Engineer: This site on a PaaI family thioesterase sets exposed phenylalanines beside acidic side chains and open backbone. How does an antibody Fv cover the greasy parts while satisfying the polar ones?

Target: MSVFEGADFFAFATRFVEAIPHVKELGISVVTAAPGTAVIKLPYREDLIGNPDTGVLHGGVITTLIDTVCGFAAFSDVGDGFALATLDLRIDYLKPATPKLDLLAEGHTYKITKNIVFVRATAYHSDPQDPIANCVCTFMRGTKGVEFVNSASKMNSQS

Starting Fv, numbered sequentially along each chain: VH: EVQLVESGGDLVKPGGSLKLSCAASGFTISNSVMSWVRQTPDKRLEWVATISPSLDFTYYPDTVKGRFTISRDNAKNTLYLQMSSLKSEDTAMYYCTRPQKDDDGLIVGIGYWGQGTSVTVSS VL: NIMMTQSPSSLAVSAGEKVTMNCKSSQSLFRESYNKNTLAWYQQKPGQSPKLLIYWASTRHSGVPDRFTGSGSGTDFTLTISSVQTEDLAVYYCHQAYYTGIVTFGGGTKLEIK

Modelled complex:
Amino acid sequence: MSVFEGADFFAFATRFVEAIPHVKELGISVVTAAPGTAVIKLPYREDLIGNPDTGVLHGGVITTLIDTVCGFAAFSDVGDGFALATLDLRIDYLKPATPKLDLLAEGHTYKITKNIVFVRATAYHSDPQDPIANCVCTFMRGTKGVEFVNSASKMNSQS
Amino acid sequence: EVQLVESGGDLVKPGGSLKLSCAASGFTISNSVMSWVRQTPDKRLEWVATISPSLDFTYYPDTVKGRFTISRDNAKNTLYLQMSSLKSEDTAMYYCTRPQKDDDGLIVGIGYWGQGTSVTVSS
Amino acid sequence: NIMMTQSPSSLAVSAGEKVTMNCKSSQSLFRESYNKNTLAWYQQKPGQSPKLLIYWASTRHSGVPDRFTGSGSGTDFTLTISSVQTEDLAVYYCHQAYYTGIVTFGGGTKLEIK
């Protein structure tokens, strides 16, 4: 596992995350980042998770966190600056997130082809070997003059 | 067929400002990562700014952050570098650059360099 | 930051001789997703802009003569010129292509022809 600690790349990762309005509103921050991989964190907030009666924010928050880390991992690994479009996002929810605990997601791009980027991710509280969710995600690469948009990584370019 | 032509280099005093231009032809500047790379008198190559195509992210090393601004005008197909608070260590040949891609569209390095424009910061 | 160190800083050889120069990075340049070492070499002849010579550590860019060979992996890389020609007088730079948009060059190796 390669972790980059360069100040310039960490700042890039932070700007990427903050450029997505829903992600910024949730308070999601970067813990570590390198080309093709990152760990991001959602700090516990009672206004987002403390309303279990609806159930909406709980599931949607985890999905948003995973989509964000996967989008960054793919975008930063390709490095050509074009937005990516999600082709497939499969999340296996293994157990509920524990209230009062921060939530982490770790994403890793493991294959890039001419047209497609392949990413794995996990969500967890403290131990990545005790995950809350596992994810496999694929993205369509952007091309000159034609972009297919279906992911969080594109949301900010439209604002 | 791809061509990058820099202009705007000059002799300036410390603390001064200067705006460099790079006219691009043979490709659409908004479809590519674009960078400025400078070569100091001791022949070292130093990256100074990058702009991305889709999200307009800009990146700078700490040595120029806050003093240099990279931008582009897509209608004119032109890249710019606005330099302010210039120091003697900013003396260099400034190159406009574009990446080379392989057959799978992966960026492999810098394949396209302009001829450069010379900036001298001296009292 | 990825630090790039080149050696030697300069060398002089006679035409026809074999030349080897080295480039070391402070961390591995291998990217698993690419299955490639993201190292490039550039040639800069006097009065000219740099030109891309080799990418992926060992792949010659279009138009580069066979006498130029790149090798190495991880953190250690080598550029070899099997039979130096007079037109090979240049400064040679290595470059980490691990990060797009954040670019680091080695200090260069100056090749002179006796």
């Amino acid at each position: 596992m390669s972790v980059f600690e360069g100040a310039d790349f960490f700042a890039f990762a932070t700007r990427f995350v903050e450029a997505i309005p829903h992600v910024k509103e949730l308070g999601i921050s970067v813990v570590t980042a390198a080309p093709g991989t990152a760990v991001i964190k959602l700090p516990y907030r009672e206004d987002l998770i403390g309303n279990p009666d609806t159930g909406v924010l709980h599931g949607g928050v985890i999905t948003t966190l995973i989509d964000t880390v996967c989008g960054f991992a793919a975008f930063s690994d390709v490095g050509d600056g074009f937005a990516l479009a999600t082709l497939d996002l499969r999340i296996d929810y293994l157990k509920p997130a524990t209230p009062k605990l921060d939530l982490l997601a770790e994403g890793h791009t493991y294959k890039i082809t001419k047209n497609i980027v392949f990413v794995r991710a996990t969500a967890y509280h403290s131990d990545p070997q005790d995950p809350i969710a596992n994810c496999v995600c694929t993205f369509m690469r952007g091309t000159k003059g034609v972009e297919f948009v279906n992911s969080a990584s594109k949301m900010n370019s439209q604002s | 067929e791809v061509q990058l032509v820099e202009s705007g280099g000059d002799l300036v005093k410390p603390g001064g400002s200067l705006k460099l231009s790079c006219a691009a032809s043979g490709f659409t500047i908004s479809n590519s990562v674009m960078s400025w790379v400078r070569q100091t008198p001791d022949k070292r190559l130093e990256w100074v700014a990058t702009i991305s195509p889709s999200l307009d992210f800009t990146y700078y090393p700490d040595t120029v952050k806050g003093r240099f601004t990279i931008s582009r005008d897509n209608a004119k197909n032109t890249l710019y570098l606005q330099m302010s608070s210039l120091k003697s260590e900013d003396t260099a040949m400034y190159y406009c650059t574009r990446p080379q891609k392989d057959d799978d569209g992966l960026i492999v390095g810098i394949g396209y360099w302009g001829q450069g424009t010379s900036v001298t910061v001296s009292s | 930051n990825i630090m790039m160190t080149q050696s030697p800083s300069s060398l002089a050889v006679s035409a026809g001789e074999k030349v080897t120069m080295n480039c070391k990075s402070s961390q591995s340049l291998f990217r698993e997703s690419y299955n490639k070492n993201t190292l490039a070499w550039y040639q800069q002849k006097p009065g000219q802009s740099p030109k891309l010579l080799i990418y992926w550590a060992s792949t010659r860019h279009s138009g580069v003569p066979d006498r130029f060979t790149g090798s190495g992996s991880g953190t250690d890389f080598t550029l070899t010129i099997s039979s130096v020609q007079t037109e090979d007088l240049a400064v040679y730079y290595c470059h980490q292509a691990y990060y797009t948009g954040i670019v680091t060059f080695g200090g260069g190796t100056k090749l002179e022809i006796k």

Analyst: Every structure and binding effect here is predicted by computation, not measured. Initially, CDR-H2 and CDR-L3 cover the aromatics, light R31 pairs with target D77, and heavy K101 with target D80.

Engineer: What does light Y99R do in CDR-L3?

Analyst: The score is essentially unchanged, so the start remains the reference. The tyrosine rests against target F4, F9 and P35, while arginine only grazes P35, S76 and G79. That aromatic packing seems dispensable here.

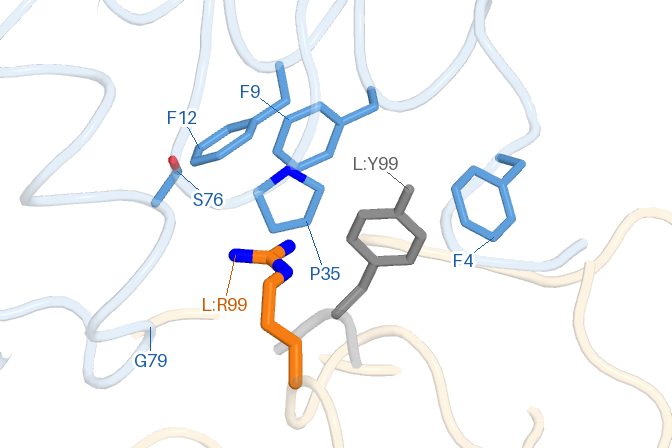
Light Y99R near target F4, F9 and P35, with the old side chain gray, the new orange and target residues blue. Dashes in these pictures mark polar contacts in a single prediction; a bond that most other predictions lack is treated as absent in the text.

Engineer: And light Y99R with heavy S54N in CDR-H2?

Analyst: Again level by the score, and not kept. Heavy S54 hydrogen-bonds to the target G81 backbone, whereas asparagine merely brushes F82 and E147. The pose moves, and light R99 settles against target P35 and G79.

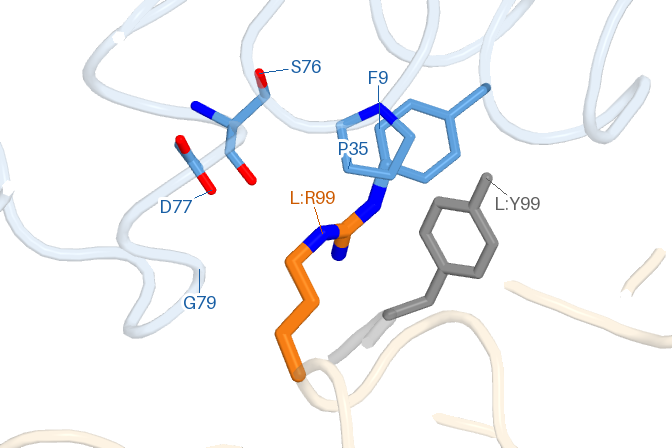
Light Y99R near target P35 and G79, with the old binder laid onto the new pose.

Engineer: What about heavy N31K/L55F?

Analyst: It ties with the reference, which stays. In CDR-H1, lysine skims target F82 much as asparagine does. In CDR-H2, phenylalanine reaches target F75 where leucine has no stable partner, but the pair gains nothing overall.

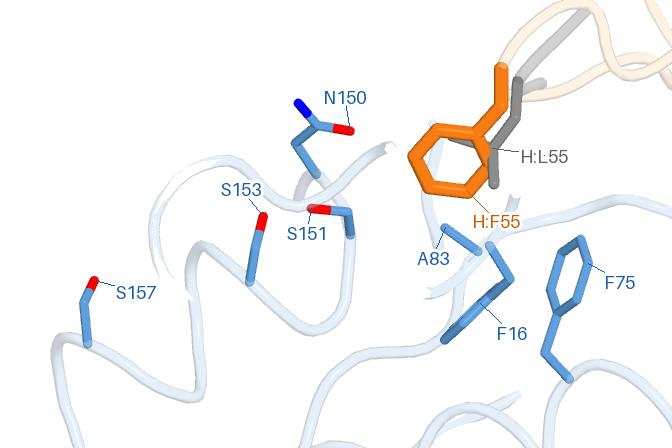
Heavy L55F near target F16 and F75.

Engineer: How does light Y99F/I102L fare?

Analyst: The score barely moves, so neither is kept. In CDR-L3, phenylalanine loses the tyrosine's hold on target F4, F9 and P35, while leucine trades the isoleucine's contacts with target D8 and F9 for F4.

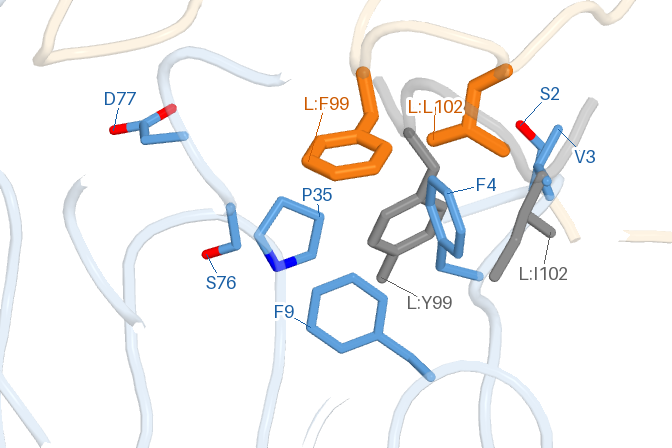
Light Y99F/I102L near target F4, F9 and P35.

Engineer: Heavy P53S with light S33Q?

Analyst: Far inferior by the score, and discarded. No reliable pose emerges. In the reference, heavy P53 in CDR-H2 lies against target G81 and F82. Light S33 in CDR-L1 hydrogen-bonds to target D77 and pairs backbones with I112. This trial cannot apportion the blame.

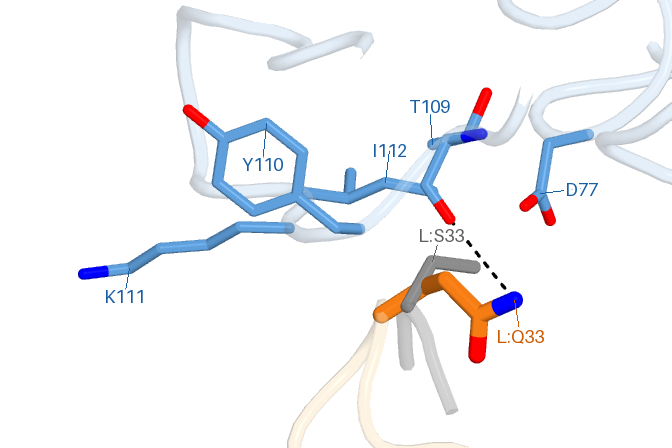
Light S33Q near target D77, T109 and I112.

Engineer: What happens with heavy S52I in CDR-H2?

Analyst: It is superior by the score and becomes the reference. Serine hardly reaches target G81, but isoleucine packs against F12 and F75. A branched hydrocarbon plausibly suits these rings better than a hydroxyl. Elsewhere, light N1 gains a hydrogen bond to the target G6 backbone, and heavy T58 loses one to target R15.

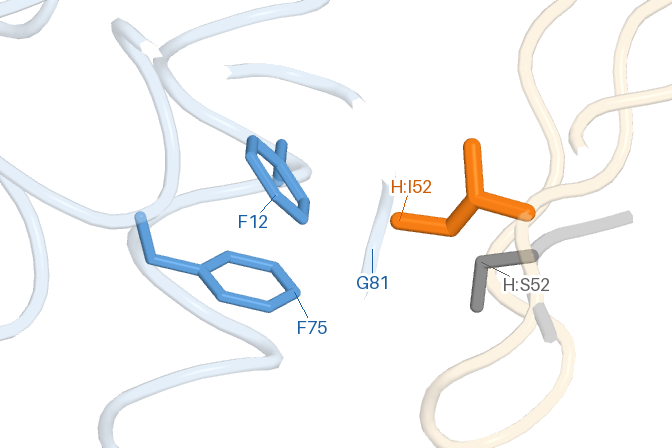
Heavy S52I near target F12, F75 and G81.

Engineer: And light S33Q alone on that reference?

Analyst: By the score it is inferior, so serine stays. Glutamine preserves the bonds to target D77 and I112 and adds one to the T109 backbone. However, it leaves target K111, and neighboring light Y34 loses its packing on target D77 and its bond to the V78 backbone. The longer side chain may unsettle the loop.

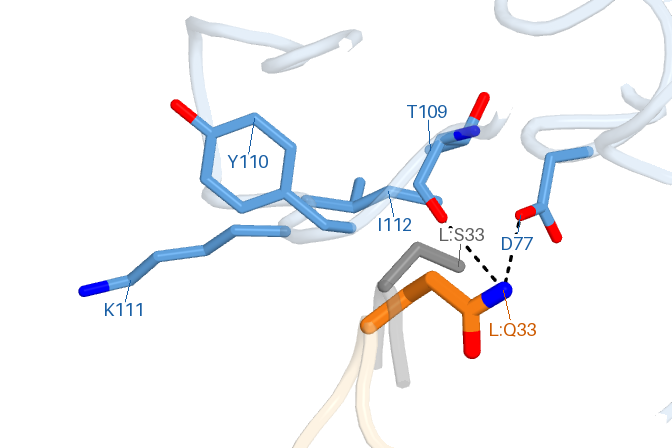
Light S33Q beside target D77 and the stretch from T109 to I112.

Engineer: What does heavy P53T give?

Analyst: A comparable score, and proline stays. Threonine gives up the packing on target G81 and F82. As the pose shifts, heavy L55 meets target F12 and F75, which may compensate.

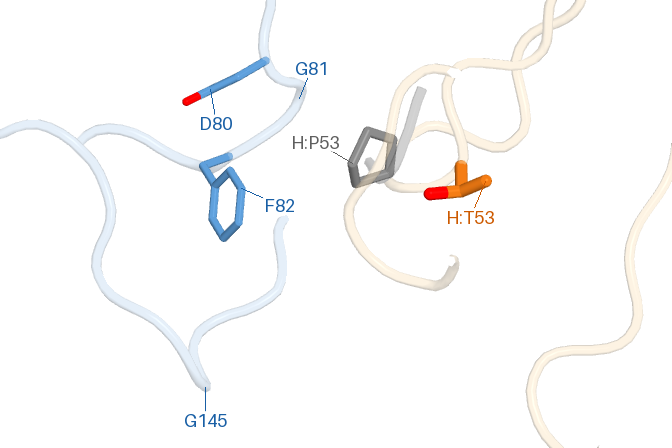
Heavy P53T near target G81 and F82.

Engineer: Light E32S/I102P?

Analyst: Neither superior nor inferior by the score, so the reference stands. In CDR-L1, serine drops the glutamate's hydrogen bond to target H108. Proline gives up the isoleucine's packing on target F4 and F9, and the pose moves. The contacts do not explain why these losses cost so little.

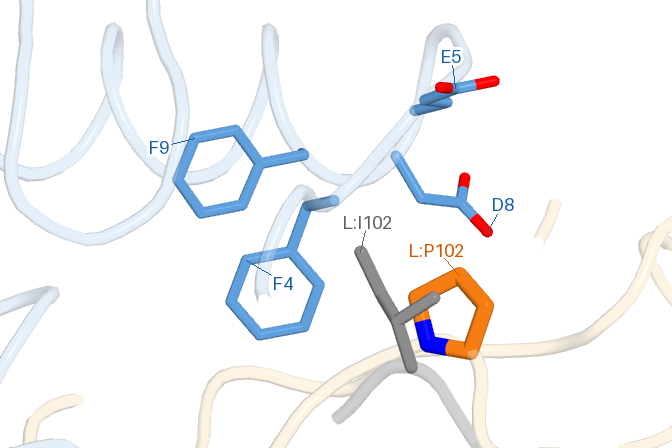
Light I102P near target F4, E5 and F9.

Engineer: How about light Y34L/Y99F?

Analyst: The score holds steady, and neither carries forward. In CDR-L1, leucine still touches target I112 but lacks the hydroxyl for bonding to the D77 and V78 backbone. Light F99 extends the tyrosine's contact with target P35 and G79 to F4, F9 and S76, while heavy K101 loses its salt bridge to target D80. Gains and losses may cancel.

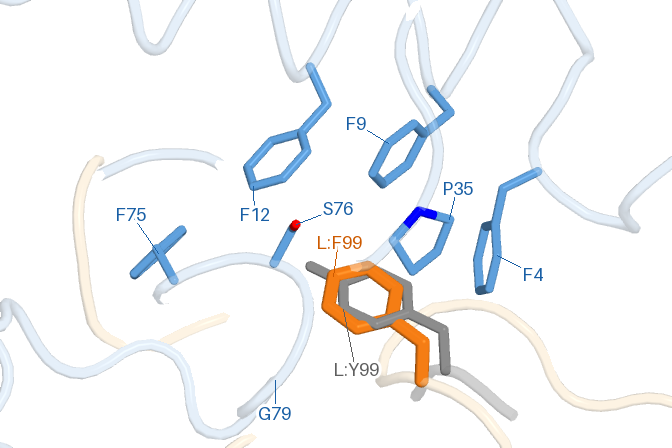
Light Y99F near target F4, F9, P35 and G79.

Engineer: And light Y99F with heavy I107P in CDR-H3?

Analyst: This pair is superior by the score and becomes the reference. Isoleucine lies against the charged target D80, whereas proline meets V78, a better chemical match. Light F99 adds target F4 and F9 to the tyrosine's contacts. The pose shifts, bringing heavy L106 onto target I112 and light E32 onto target Y110. Better nonpolar packing is a likely reason, but neither substitution is tested alone.

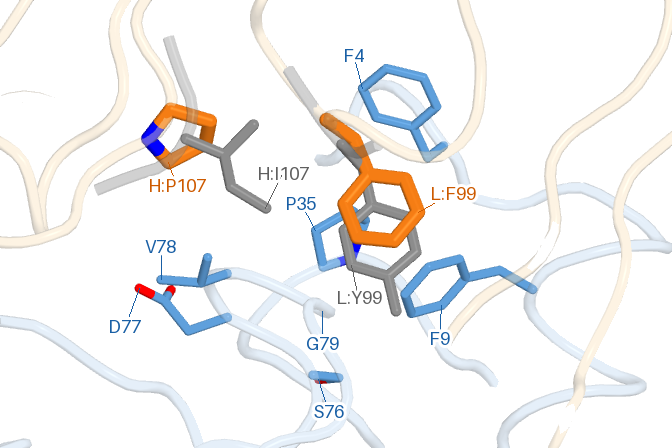
Light Y99F and heavy I107P near target F4, F9, P35 and V78.

Engineer: What about heavy S54A with light R31Y?

Analyst: The score marks it far inferior, and it is dropped. Heavy S54 hydrogen-bonds to the backbone of target G81 and V146, while alanine just rests on F75. In CDR-L1, uncharged tyrosine loses the arginine's salt bridge and hydrogen bond to target D77, and the pose moves. Since heavy S54N is tolerated in an earlier pairing, I suspect the salt bridge, though nothing isolates it.

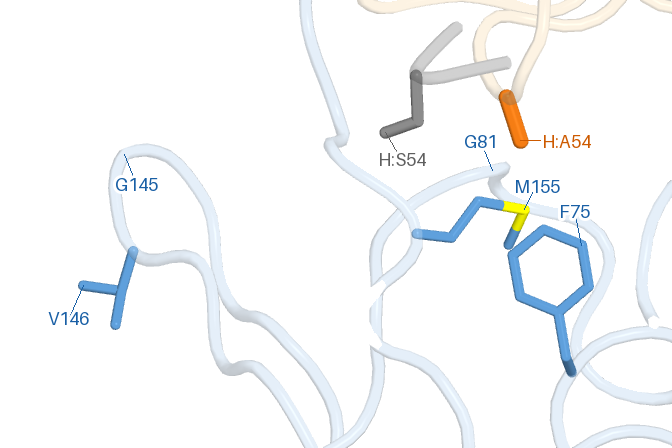
Heavy S54A near target F75, G81 and V146.

Engineer: Heavy L55I with light E32S?

Analyst: Inferior by the score, so the reference holds. Leucine touches target F12, and isoleucine adds F16, F75 and a backbone bond to R15. Serine loses most of the glutamate's contact with target Y110. In the shifted pose, heavy L106 leaves target I112 and heavy D104 loses its backbone bond to target R141. These losses may outweigh the local gain.

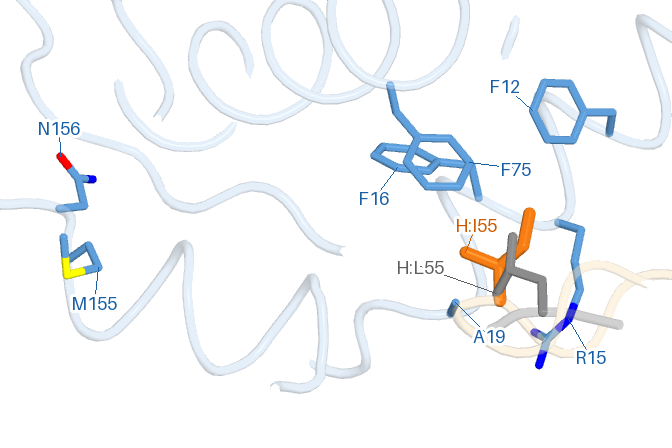
Heavy L55I near target F12, R15, F16 and F75.

Engineer: How does heavy D56N with light S33D compare?

Analyst: It is far inferior by the score and is not kept. The prediction finds no trustworthy pose. In the reference, heavy D56 in CDR-H2 only brushes target R15, while light S33 is closely engaged with target D77 and T109 through I112.

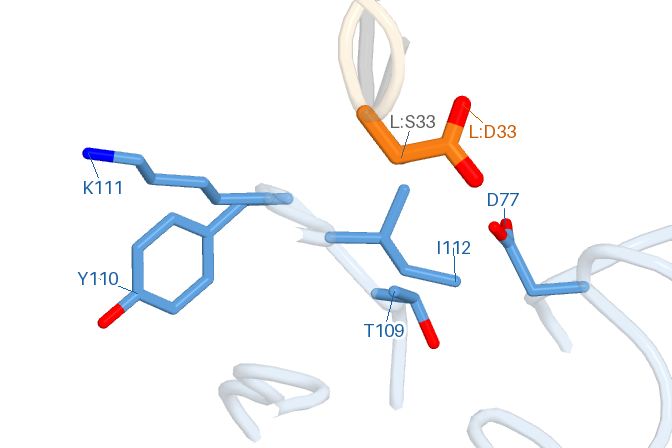
Light S33D near target D77 and I112, with the variant laid onto the earlier design's pose.

Engineer: And light S33D by itself?

Analyst: Also far inferior by the score, again without a reliable pose, so this substitution suffices for the damage and serine stays. Its hydroxyl can donate a hydrogen bond to target D77. Aspartate would instead put one negative charge beside another, and repulsion is the likely cause.

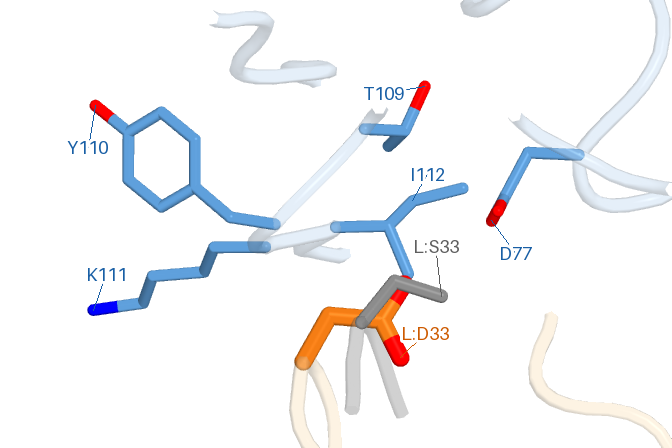
Light S33D near target D77, T109 and K111, with the variant laid onto the earlier design's pose.

Engineer: Which design is best overall?

Analyst: The one carrying heavy S52I/I107P and light Y99F. It is far superior to the start by the score, with a confidently predicted interface.

Final Fv: VH: EVQLVESGGDLVKPGGSLKLSCAASGFTISNSVMSWVRQTPDKRLEWVATIIPSLDFTYYPDTVKGRFTISRDNAKNTLYLQMSSLKSEDTAMYYCTRPQKDDDGLPVGIGYWGQGTSVTVSS VL: NIMMTQSPSSLAVSAGEKVTMNCKSSQSLFRESYNKNTLAWYQQKPGQSPKLLIYWASTRHSGVPDRFTGSGSGTDFTLTISSVQTEDLAVYYCHQAYFTGIVTFGGGTKLEIK

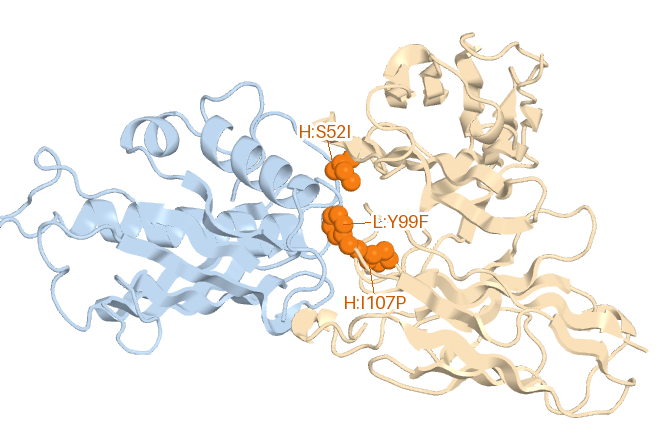
The final complex, with the target pale blue, the binder pale orange and side chains that differ from the start as orange spheres.

Engineer: So what does this target want from a binder?

Analyst: The predictions favor a small, neutral hydrogen-bond donor at light 33, facing target D77, with the positive light R31 alongside. Heavy K101 and K65 supply positive partners for target D80 and D8, and heavy S54 bonds to exposed target backbone.

Nonpolar side chains appear to suit the rest: heavy L55 and F57 at target F12, heavy L106 and P107 at target I112 and V78, and light F99 at target F4, F9 and P35, although light 99 tolerates variety. Isoleucine is favored over serine at heavy 52, even though its packing on the target's rings does not persist in the final pose.

The predictions argue against acid or extra length at light 33 and, less certainly, against removing the charge at light 31. They also disfavor gaining contacts in one loop at the expense of those in another.